The surface this nanobody covered was a patch of helices and connecting loops, part charged and part hydrophobic, on a Sphaerisporangium transcriptional regulator with an XRE-family helix-turn-helix domain.

The target: MIDPSRVRTPEELSQQLRALFRQGKWSHQRLAEAAGLSPATVHGIVSGATTMPRTGTLVAFVTACGEDKEQWLMARRRVAAGASAAYSSREELKSEVERLRARAERAEAALEALLRNDRRPIRHTLTGLRASRAPSECSHA

The starting nanobody: QVQLQESGGGLVQAGGSLRLSCAASGSIDSNNPMGWYRQAPGKQREFVAISNRRAENYAGSVKGRFTISRDNAKNTVYLQMNSLEPEDTAVYYCNVNADDKEYWGQGTQVTVSA

Backbone model:
């Protein structure tokens, strides 16, 4: 189903453009001619090699297919904004992981100090749980 | 299987008008692109106009002078050619995409005299 309002990622934009191409039963050559684009440009969009076409290329492609350019321009803006937001979120997450690791290290050190003072051992159970994780598929097979 | 039958070509003086028709037989509907191409002597076939679903698209050299229209009930596409110039002289071919194939008509001659 063609619905540019739901597009949030470059992959979703590419899928929608491919679906639009197929709905119109286009060949690469015929759409290229209709849109004033090269066949290579059309092929890149349809194949997914070009996940976020330049604005002019996007407009040419979708209007040749009979679509309202404004809906697709809004979709492109959302994809571009999402990429920027995802980058910022990754950096924030990295910072939070570092803070949590530092807290965990301090808590472990404080607990170790208490255990030496109390003279009773403490289990390192988290290390054992990590060992039960599914192994990587190495060349054993 | 699609067959195309073109008509409406002829000789006309510069500034004149012609209307081409192309009727398609076989299994096609409004989703199949139908259009017109032309080939002048010694030149490669070039795009003129195409109609698909909700869109009409034109080559820059004919925009504003030519109008493509379509009667989906008859599977027929028309090309209204106004303000014809000698440079429009060519064999005009109808084309349709259907069943992952391209089908072409035999062509109709349009000759525009100065």
């Amino acid at each position: 189903m063609i619905d540019p309002s739901r597009v949030r990622t470059p992959e979703e934009l590419s899928q929608q453009l491919r679906a639009l191409f197929r709905q119109g039963k286009w060949s690469h050559q015929r759409l290229a001619e209709a849109a004033g684009l090269s066949p290579a440009t059309v092929h890149g969009i349809v194949s997914g090699a070009t996940t976020m076409p330049r604005t002019g290329t996007l407009v040419a492609f979708v209007t040749a297919c009979g679509e309202d350019k404004e809906q697709w321009l809004m979709a492109r803006r959302r994809v571009a904004a999402g990429a920027s937001a995802a980058y910022s979120s990754r950096e924030e997450l990295k910072s939070e992981v570092e803070r949590l690791r530092a807290r965990a290290e301090r808590a472990e050190a404080a607990l170790e100090a208490l255990l030496r003072n109390d003279r009773r051992p403490i289990r390192h159970t988290l290390t054992g749980l990590r060992a039960s994780r599914a192994p990587s598929e190495c060349s054993h097979a | 299987q699609v067959q195309l039958q073109e008509s409406g070509g002829g000789l006309v003086q510069a500034g004149g008008s012609l209307r081409l028709s192309c009727a398609a037989s076989g299994s096609i509907d409004s989703n199949n692109p139908m259009g017109w191409y032309r080939q002048a002597p010694g030149k490669q076939r070039e795009f003129v106009a195409i109609s698909n679903r909700r869109a009409e698209n034109y080559a820059g050299s004919v925009k504003g002078r030519f109008t493509i229209s379509r009667d989906n009930a008859k599977n027929t596409v028309y090309l209204q050619m106004n303000s014809l110039e000698p440079e429009d002289t060519a064999v005009y071919y109808c084309n349709v995409n259907a069943d992952d194939k391209e089908y072409w008509g035999q062509g109709t001659q349009v000759t525009v005299s100065a």

Residues are numbered sequentially along each chain, not by an antibody scheme. Every structure and every effect on binding came from a predictive model's assessment of the interface, and none was measured.

At the start, the binder's CDR1 met a target loop, with Asp29 forming a salt bridge to Lys25 and Pro33 resting on Lys25 and Trp26. CDR2 stretched from target Gln23 and Gly24 across Trp26 to Ala34 and Ala64. Framework residues Tyr37 and Phe47 lay against the helix carrying target Arg30 and Glu33, and Glu102 of CDR3 paired with that arginine. Each variant was compared with the working design, the best one up to that point.

## Valine at 57

Changing asparagine 57 to valine, in CDR2, brought a large predicted loss. The asparagine had packed against target Ala34 and Ala64 and hydrogen-bonded to the Ala64 backbone. Valine's side chain cannot form that bond, which may be why the model found no reliable placement for the binder.

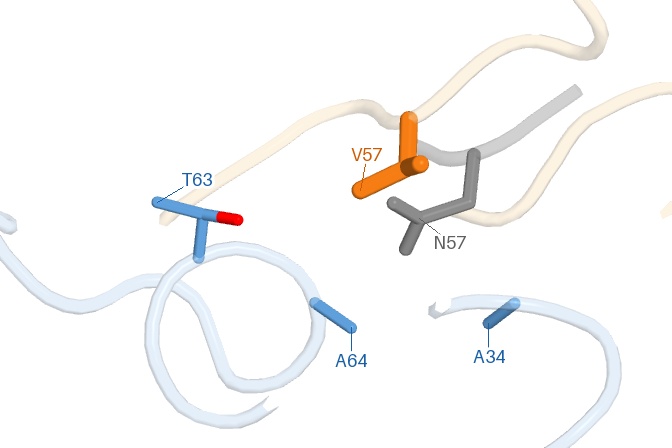
Asparagine 57 to valine beside target Ala34, Thr63 and Ala64, with the old side chain gray, the new one orange and target residues blue. Here and below, any dashes link polar atoms that lie close in one sampled model; the text counts only contacts that most of the models share.

## Methionine at 57

Asparagine 57 to methionine was also far inferior by the score, and the binding mode became uncertain. Methionine is flexible and unbranched, so valine's shape was probably not the whole problem. Both lack the amide that can bond to the target backbone.

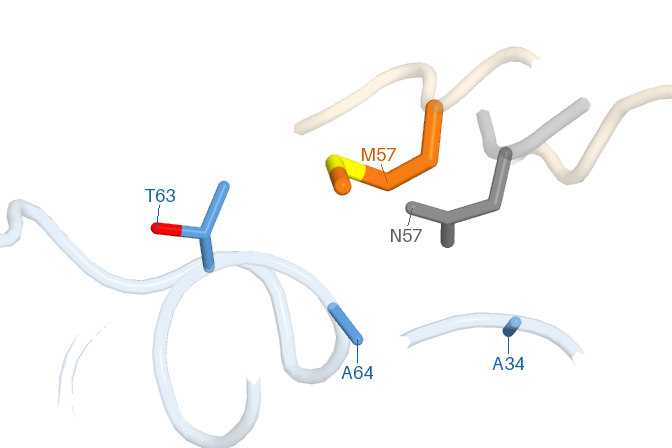
Asparagine 57 to methionine, with target Ala34, Thr63 and Ala64.

## Serine at 32

The calculation strongly disfavored asparagine 32 to serine, in CDR1. The asparagine had only grazed target Lys25, too light a contact to explain why the variant had no dependable pose. It may have helped shape its own loop.

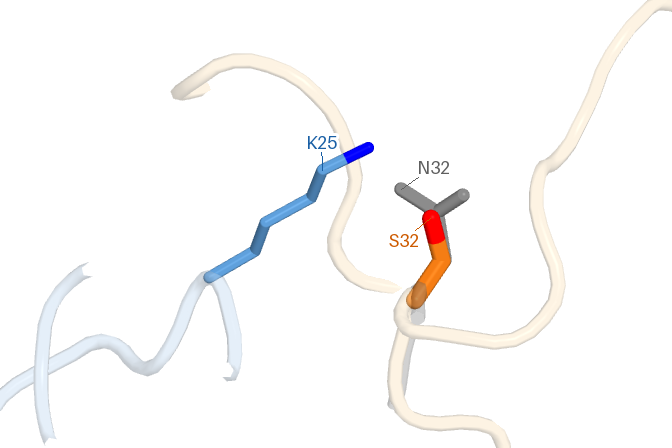
Asparagine 32 to serine near target Lys25, overlaid on the earlier pose.

## Glutamine at 29

Aspartate 29 to glutamine produced a large predicted loss. Glutamine is polar but neutral, so it cannot reproduce the salt bridge to target Lys25. No clear docking emerged, suggesting that the charge helped anchor CDR1.

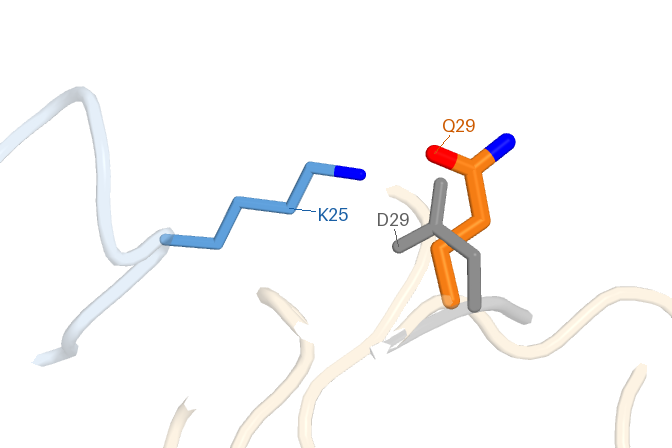
Aspartate 29 to glutamine near target Lys25, overlaid on the earlier pose.

## Lysine at 54

Arginine 54 to lysine, in CDR2, was superior by the score and entered the working design. The arginine had brushed target Gly66, while the lysine made no consistent contact at this stage. The edit kept the positive charge on a slimmer side chain, but the contacts did not explain the gain.

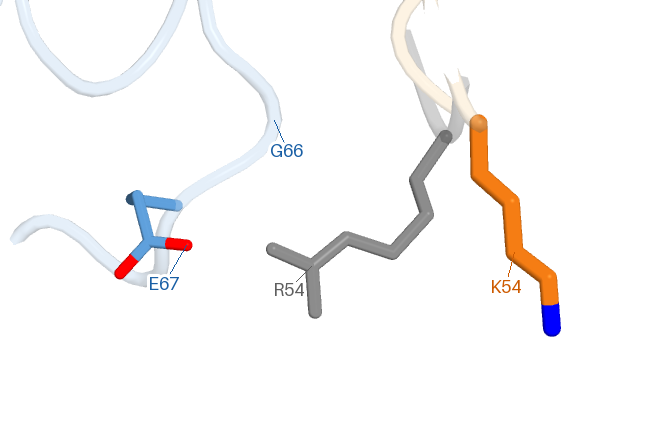
Arginine 54 to lysine, with target Gly66 and Glu67.

## Positions 29, 32 and 57

Together, aspartate 29 to tyrosine, asparagine 32 to glutamate and asparagine 57 to leucine were heavily disfavored by the calculation. The variant, which could not be placed reliably, gave up both the charge facing target Lys25 and the amide facing Ala64. Each position had already proved sensitive, so no single edit could be blamed.

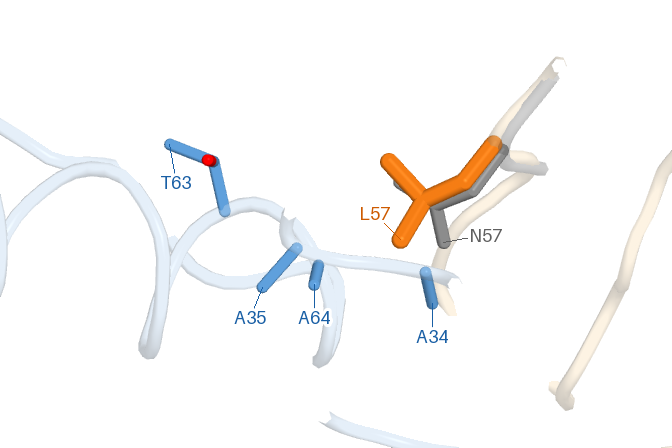
Asparagine 57 to leucine near target Ala34, Ala35, Thr63 and Ala64, overlaid on the earlier pose.

## Aspartate at 97

Asparagine 97 to aspartate, in CDR3, was far inferior by the score. The asparagine had lightly touched target Lys25, Trp26, Ser27 and Arg30. An acid would seem to suit those basic neighbors, yet in this background the pose became uncertain, for reasons the contacts did not reveal.

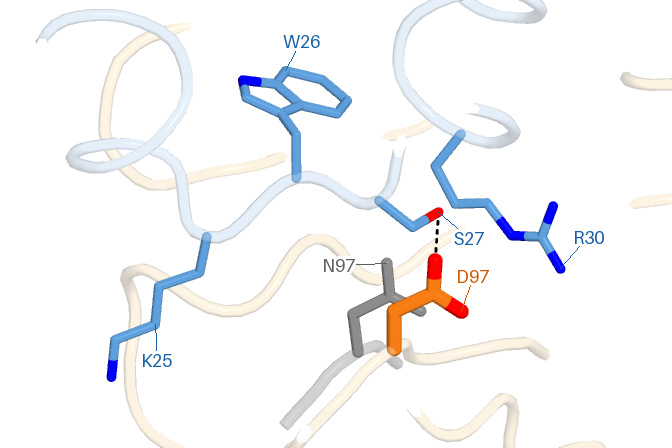
Asparagine 97 to aspartate, with target Lys25, Trp26, Ser27 and Arg30.

## Isoleucine at 56

A large predicted loss followed the edit of glutamate 56 to isoleucine, in CDR2. The glutamate had no lasting contact with the target, so any effect was presumably indirect. The model gave this variant no trustworthy pose.

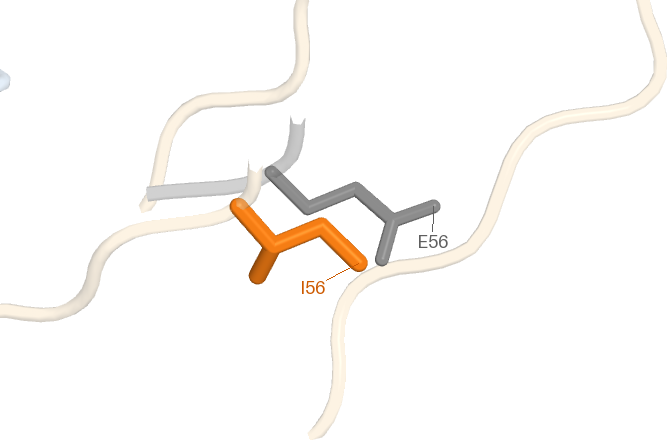
Glutamate 56 to isoleucine, with no target residue close enough to draw.

## Threonine at 52

Asparagine 52 to threonine was strongly disfavored by the calculation, leaving the docking unresolved. In the working design this CDR2 asparagine lay against target Trp26, and at the start it had also bonded to the Gly24 backbone. Threonine, shorter and branched, may not reach the same spot.

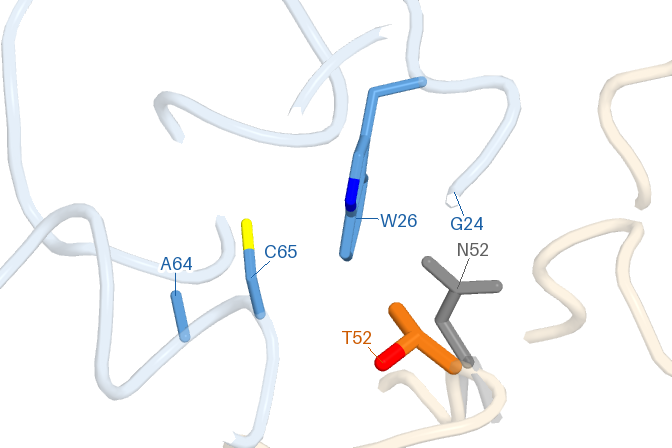
Asparagine 52 to threonine near target Gly24, Trp26, Ala64 and Cys65, overlaid on the earlier pose.

## Tyrosine at 57

By the score, asparagine 57 to tyrosine was far inferior, again without a settled pose. Tyrosine can donate a hydrogen bond, but from the far end of a large ring. The site between target Ala34 and Ala64 appeared to want a polar group on a short side chain.

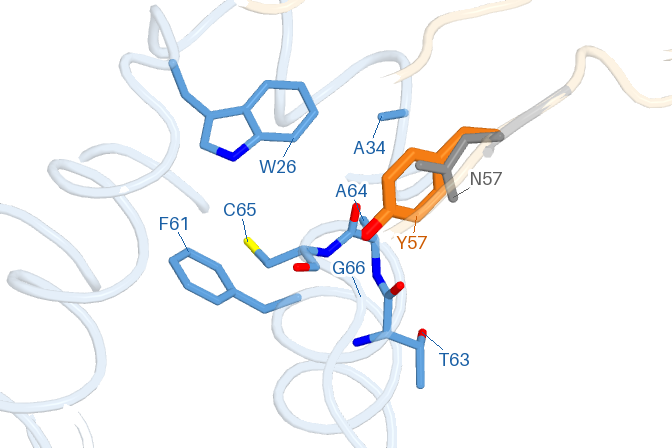
Asparagine 57 to tyrosine near target Trp26, Ala34, Phe61 and Thr63 through Gly66, overlaid on the earlier pose.

## Positions 53, 56 and 97

Arginine 53 to histidine, glutamate 56 to isoleucine and asparagine 97 to aspartate together gave a large predicted gain, and all three joined the working design.

Asp97 now hydrogen-bonded to target Ser27, formed a salt bridge with Arg30 and packed against both, where asparagine had made only glancing contacts. The binder's Arg53, which by then had no stable partner, gave way to a histidine that skimmed target Gln23 and Gly24. Ile56 stayed clear of the target. Nearby packing shifted too: binder Ala55 settled onto target Trp26, while binder Asn52 lost its packing on that ring and Ile50 left target Ala34.

Two of these edits had each been heavily disfavored alone, on the same background. The histidine was never tried alone, so the credit belonged to the combination. Perhaps an adjusted CDR2 let the aspartate engage its partners.

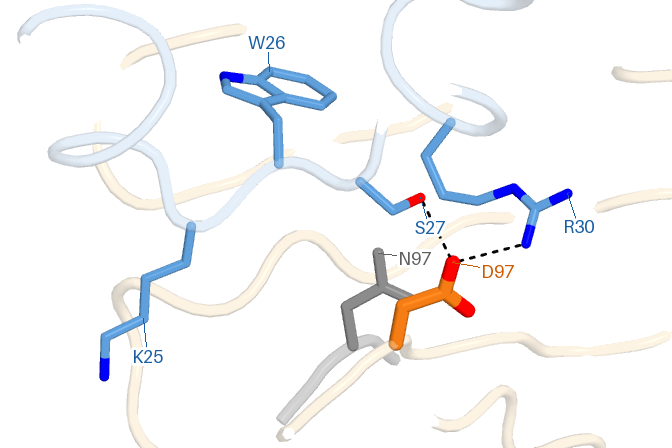
Asparagine 97 to aspartate, with target Lys25, Trp26, Ser27 and Arg30.

## Positions 52, 53 and 55

The calculation sharply disfavored the combination of asparagine 52 to leucine, histidine 53 to serine and alanine 55 to serine. Asn52 had been bonded to the target's Gly24 backbone, which a leucine side chain cannot do. Serine also put a hydroxyl where Ala55 had fitted against target Trp26 and Cys65. These edits, or the loss of histidine's light contacts, could each have unsettled the pose.

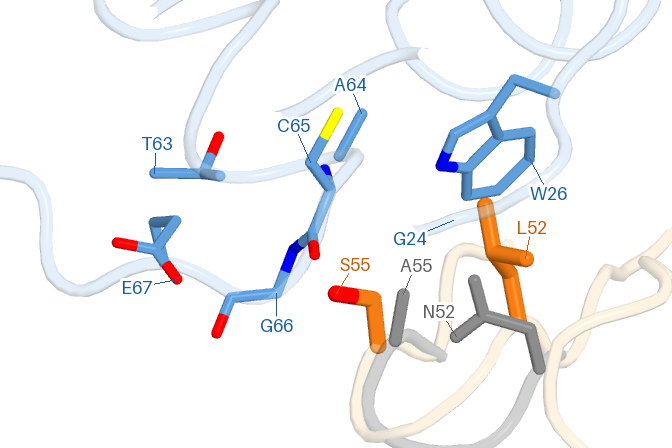
Alanine 55 to serine and asparagine 52 to leucine near target Gly24, Trp26 and Thr63 through Glu67, overlaid on the earlier pose.

## Histidine at 102

Glutamate 102 to histidine, in CDR3, was favored by the calculation and carried forward. It traded a salt bridge with target Arg30 for a faint contact. With binder Asp97 now paired to that arginine, a second acid may have been redundant, or unfavorably close to the first.

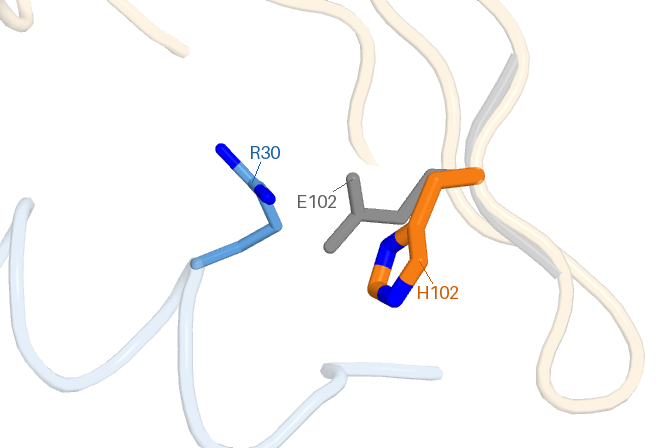
Glutamate 102 to histidine, with target Arg30.

## Glutamine at 33

Proline 33 to glutamine caused a large predicted loss, with no convincing docking. The proline had packed on target Lys25 and Trp26. A flexible polar side chain probably sacrificed both that compact nonpolar contact and the restraint proline places on CDR1.

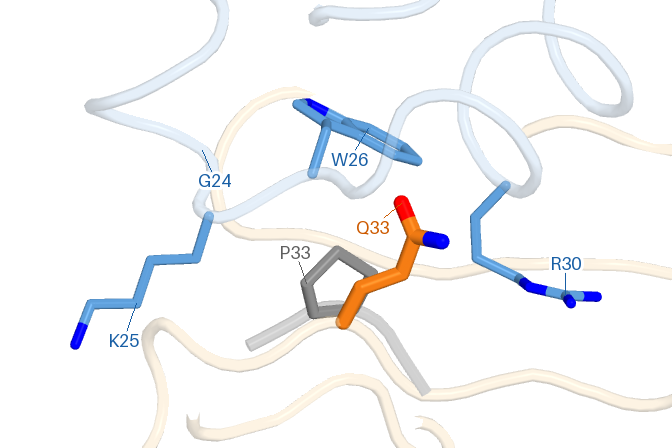
Proline 33 to glutamine near target Gly24, Lys25, Trp26 and Arg30, overlaid on the earlier pose.

## Positions 32, 33 and 57

A variant with asparagine 32 to tyrosine, proline 33 to tyrosine and asparagine 57 to tryptophan was far inferior by the score. Three large rings replaced compact residues facing target Lys25, Trp26, Ala34 and Ala64. Crowding could explain the lack of a reliable pose, although smaller replacements had also lost at all three positions.

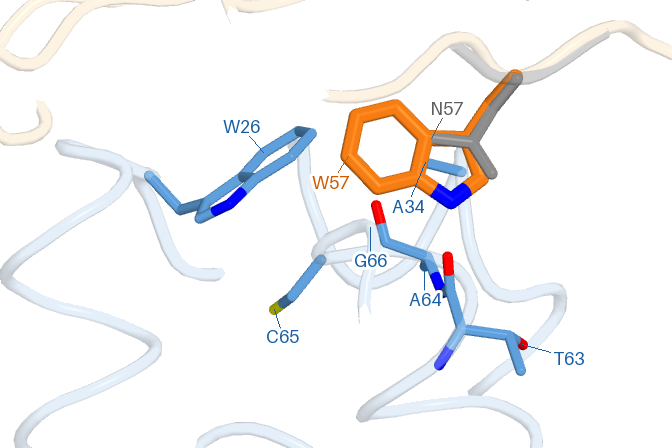
Asparagine 57 to tryptophan near target Trp26, Ala34 and Thr63 through Gly66, overlaid on the earlier pose.

## Positions 29, 50 and 97

Aspartate 29 to serine, isoleucine 50 to phenylalanine and aspartate 97 to arginine were, as a set, strongly disfavored by the calculation. They removed the acids paired with target Lys25 and Arg30, introduced a positive charge that might repel Arg30, and enlarged the residue packed on Trp26 and Arg30. The pose became uncertain, and the contributions could not be separated.

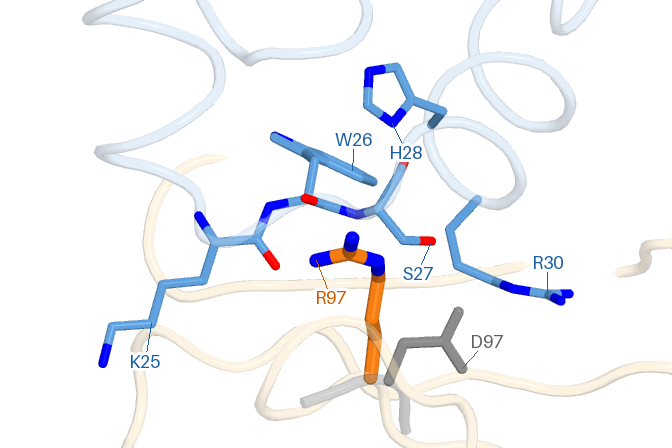
Aspartate 97 to arginine near target Lys25 through His28 and Arg30, overlaid on the earlier pose.

## Positions 31, 55 and 97

Combining asparagine 31 to threonine, alanine 55 to isoleucine and aspartate 97 to glutamate led to a large predicted loss and no dependable placement. Asn31 had rested on target Lys25. Isoleucine may have been too bulky against target Trp26 and Cys65, and glutamate too long for Ser27 and Arg30, but none of the edits was tested alone.

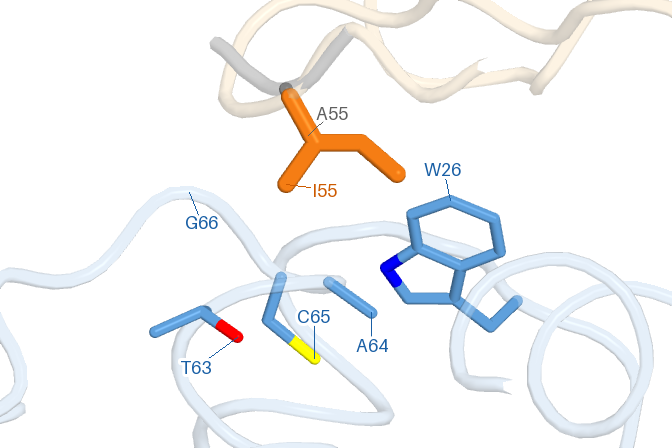
Alanine 55 to isoleucine near target Trp26 and Thr63 through Gly66, overlaid on the earlier pose.

The best design overall carried five edits: arginine 53 to histidine, arginine 54 to lysine, glutamate 56 to isoleucine, asparagine 97 to aspartate and glutamate 102 to histidine. It was far superior to the start by the score, and its interface was predicted with confidence.

Its sequence: QVQLQESGGGLVQAGGSLRLSCAASGSIDSNNPMGWYRQAPGKQREFVAISNHKAINYAGSVKGRFTISRDNAKNTVYLQMNSLEPEDTAVYYCNVDADDKHYWGQGTQVTVSA

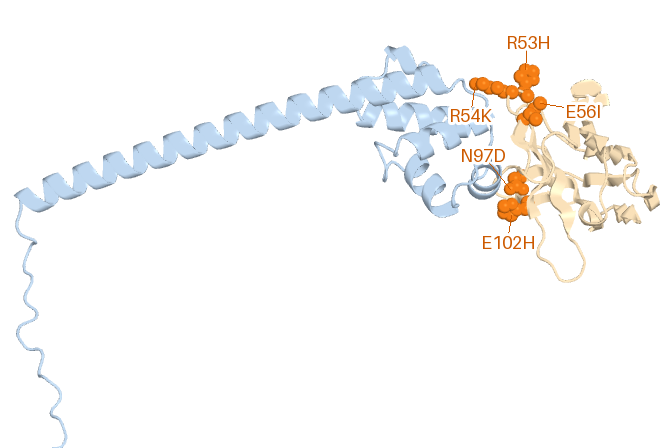
The final complex, with the target pale blue, the binder pale orange and side chains that differ from the start as orange spheres.

For this target, the predictions favored well-placed charges and compact side chains. The binder's Asp29 met target Lys25, and its Lys54 paired with Glu67 in the final model. Binder Asp97 served target Ser27 and Arg30, though it was favored only alongside His53 and Ile56; with it in place, histidine was preferred to a second acid at 102.

Short amides at binder positions 52 and 57 suited the target backbone at Gly24 and Ala64. Nonpolar Pro33, Ile50 and Ala55 surrounded target Trp26, while framework Tyr37, Phe47 and Trp104, never varied, covered the helix bearing Arg30, Glu33 and Ala34.

The calculations argued against hydrophobic or aromatic residues at 57, neutralizing Asp29, and replacing Asn32, Pro33 or Asn52. Added bulk at 50 or 55 and longer side chains at 97 also looked unpromising, although that evidence came only from combined edits.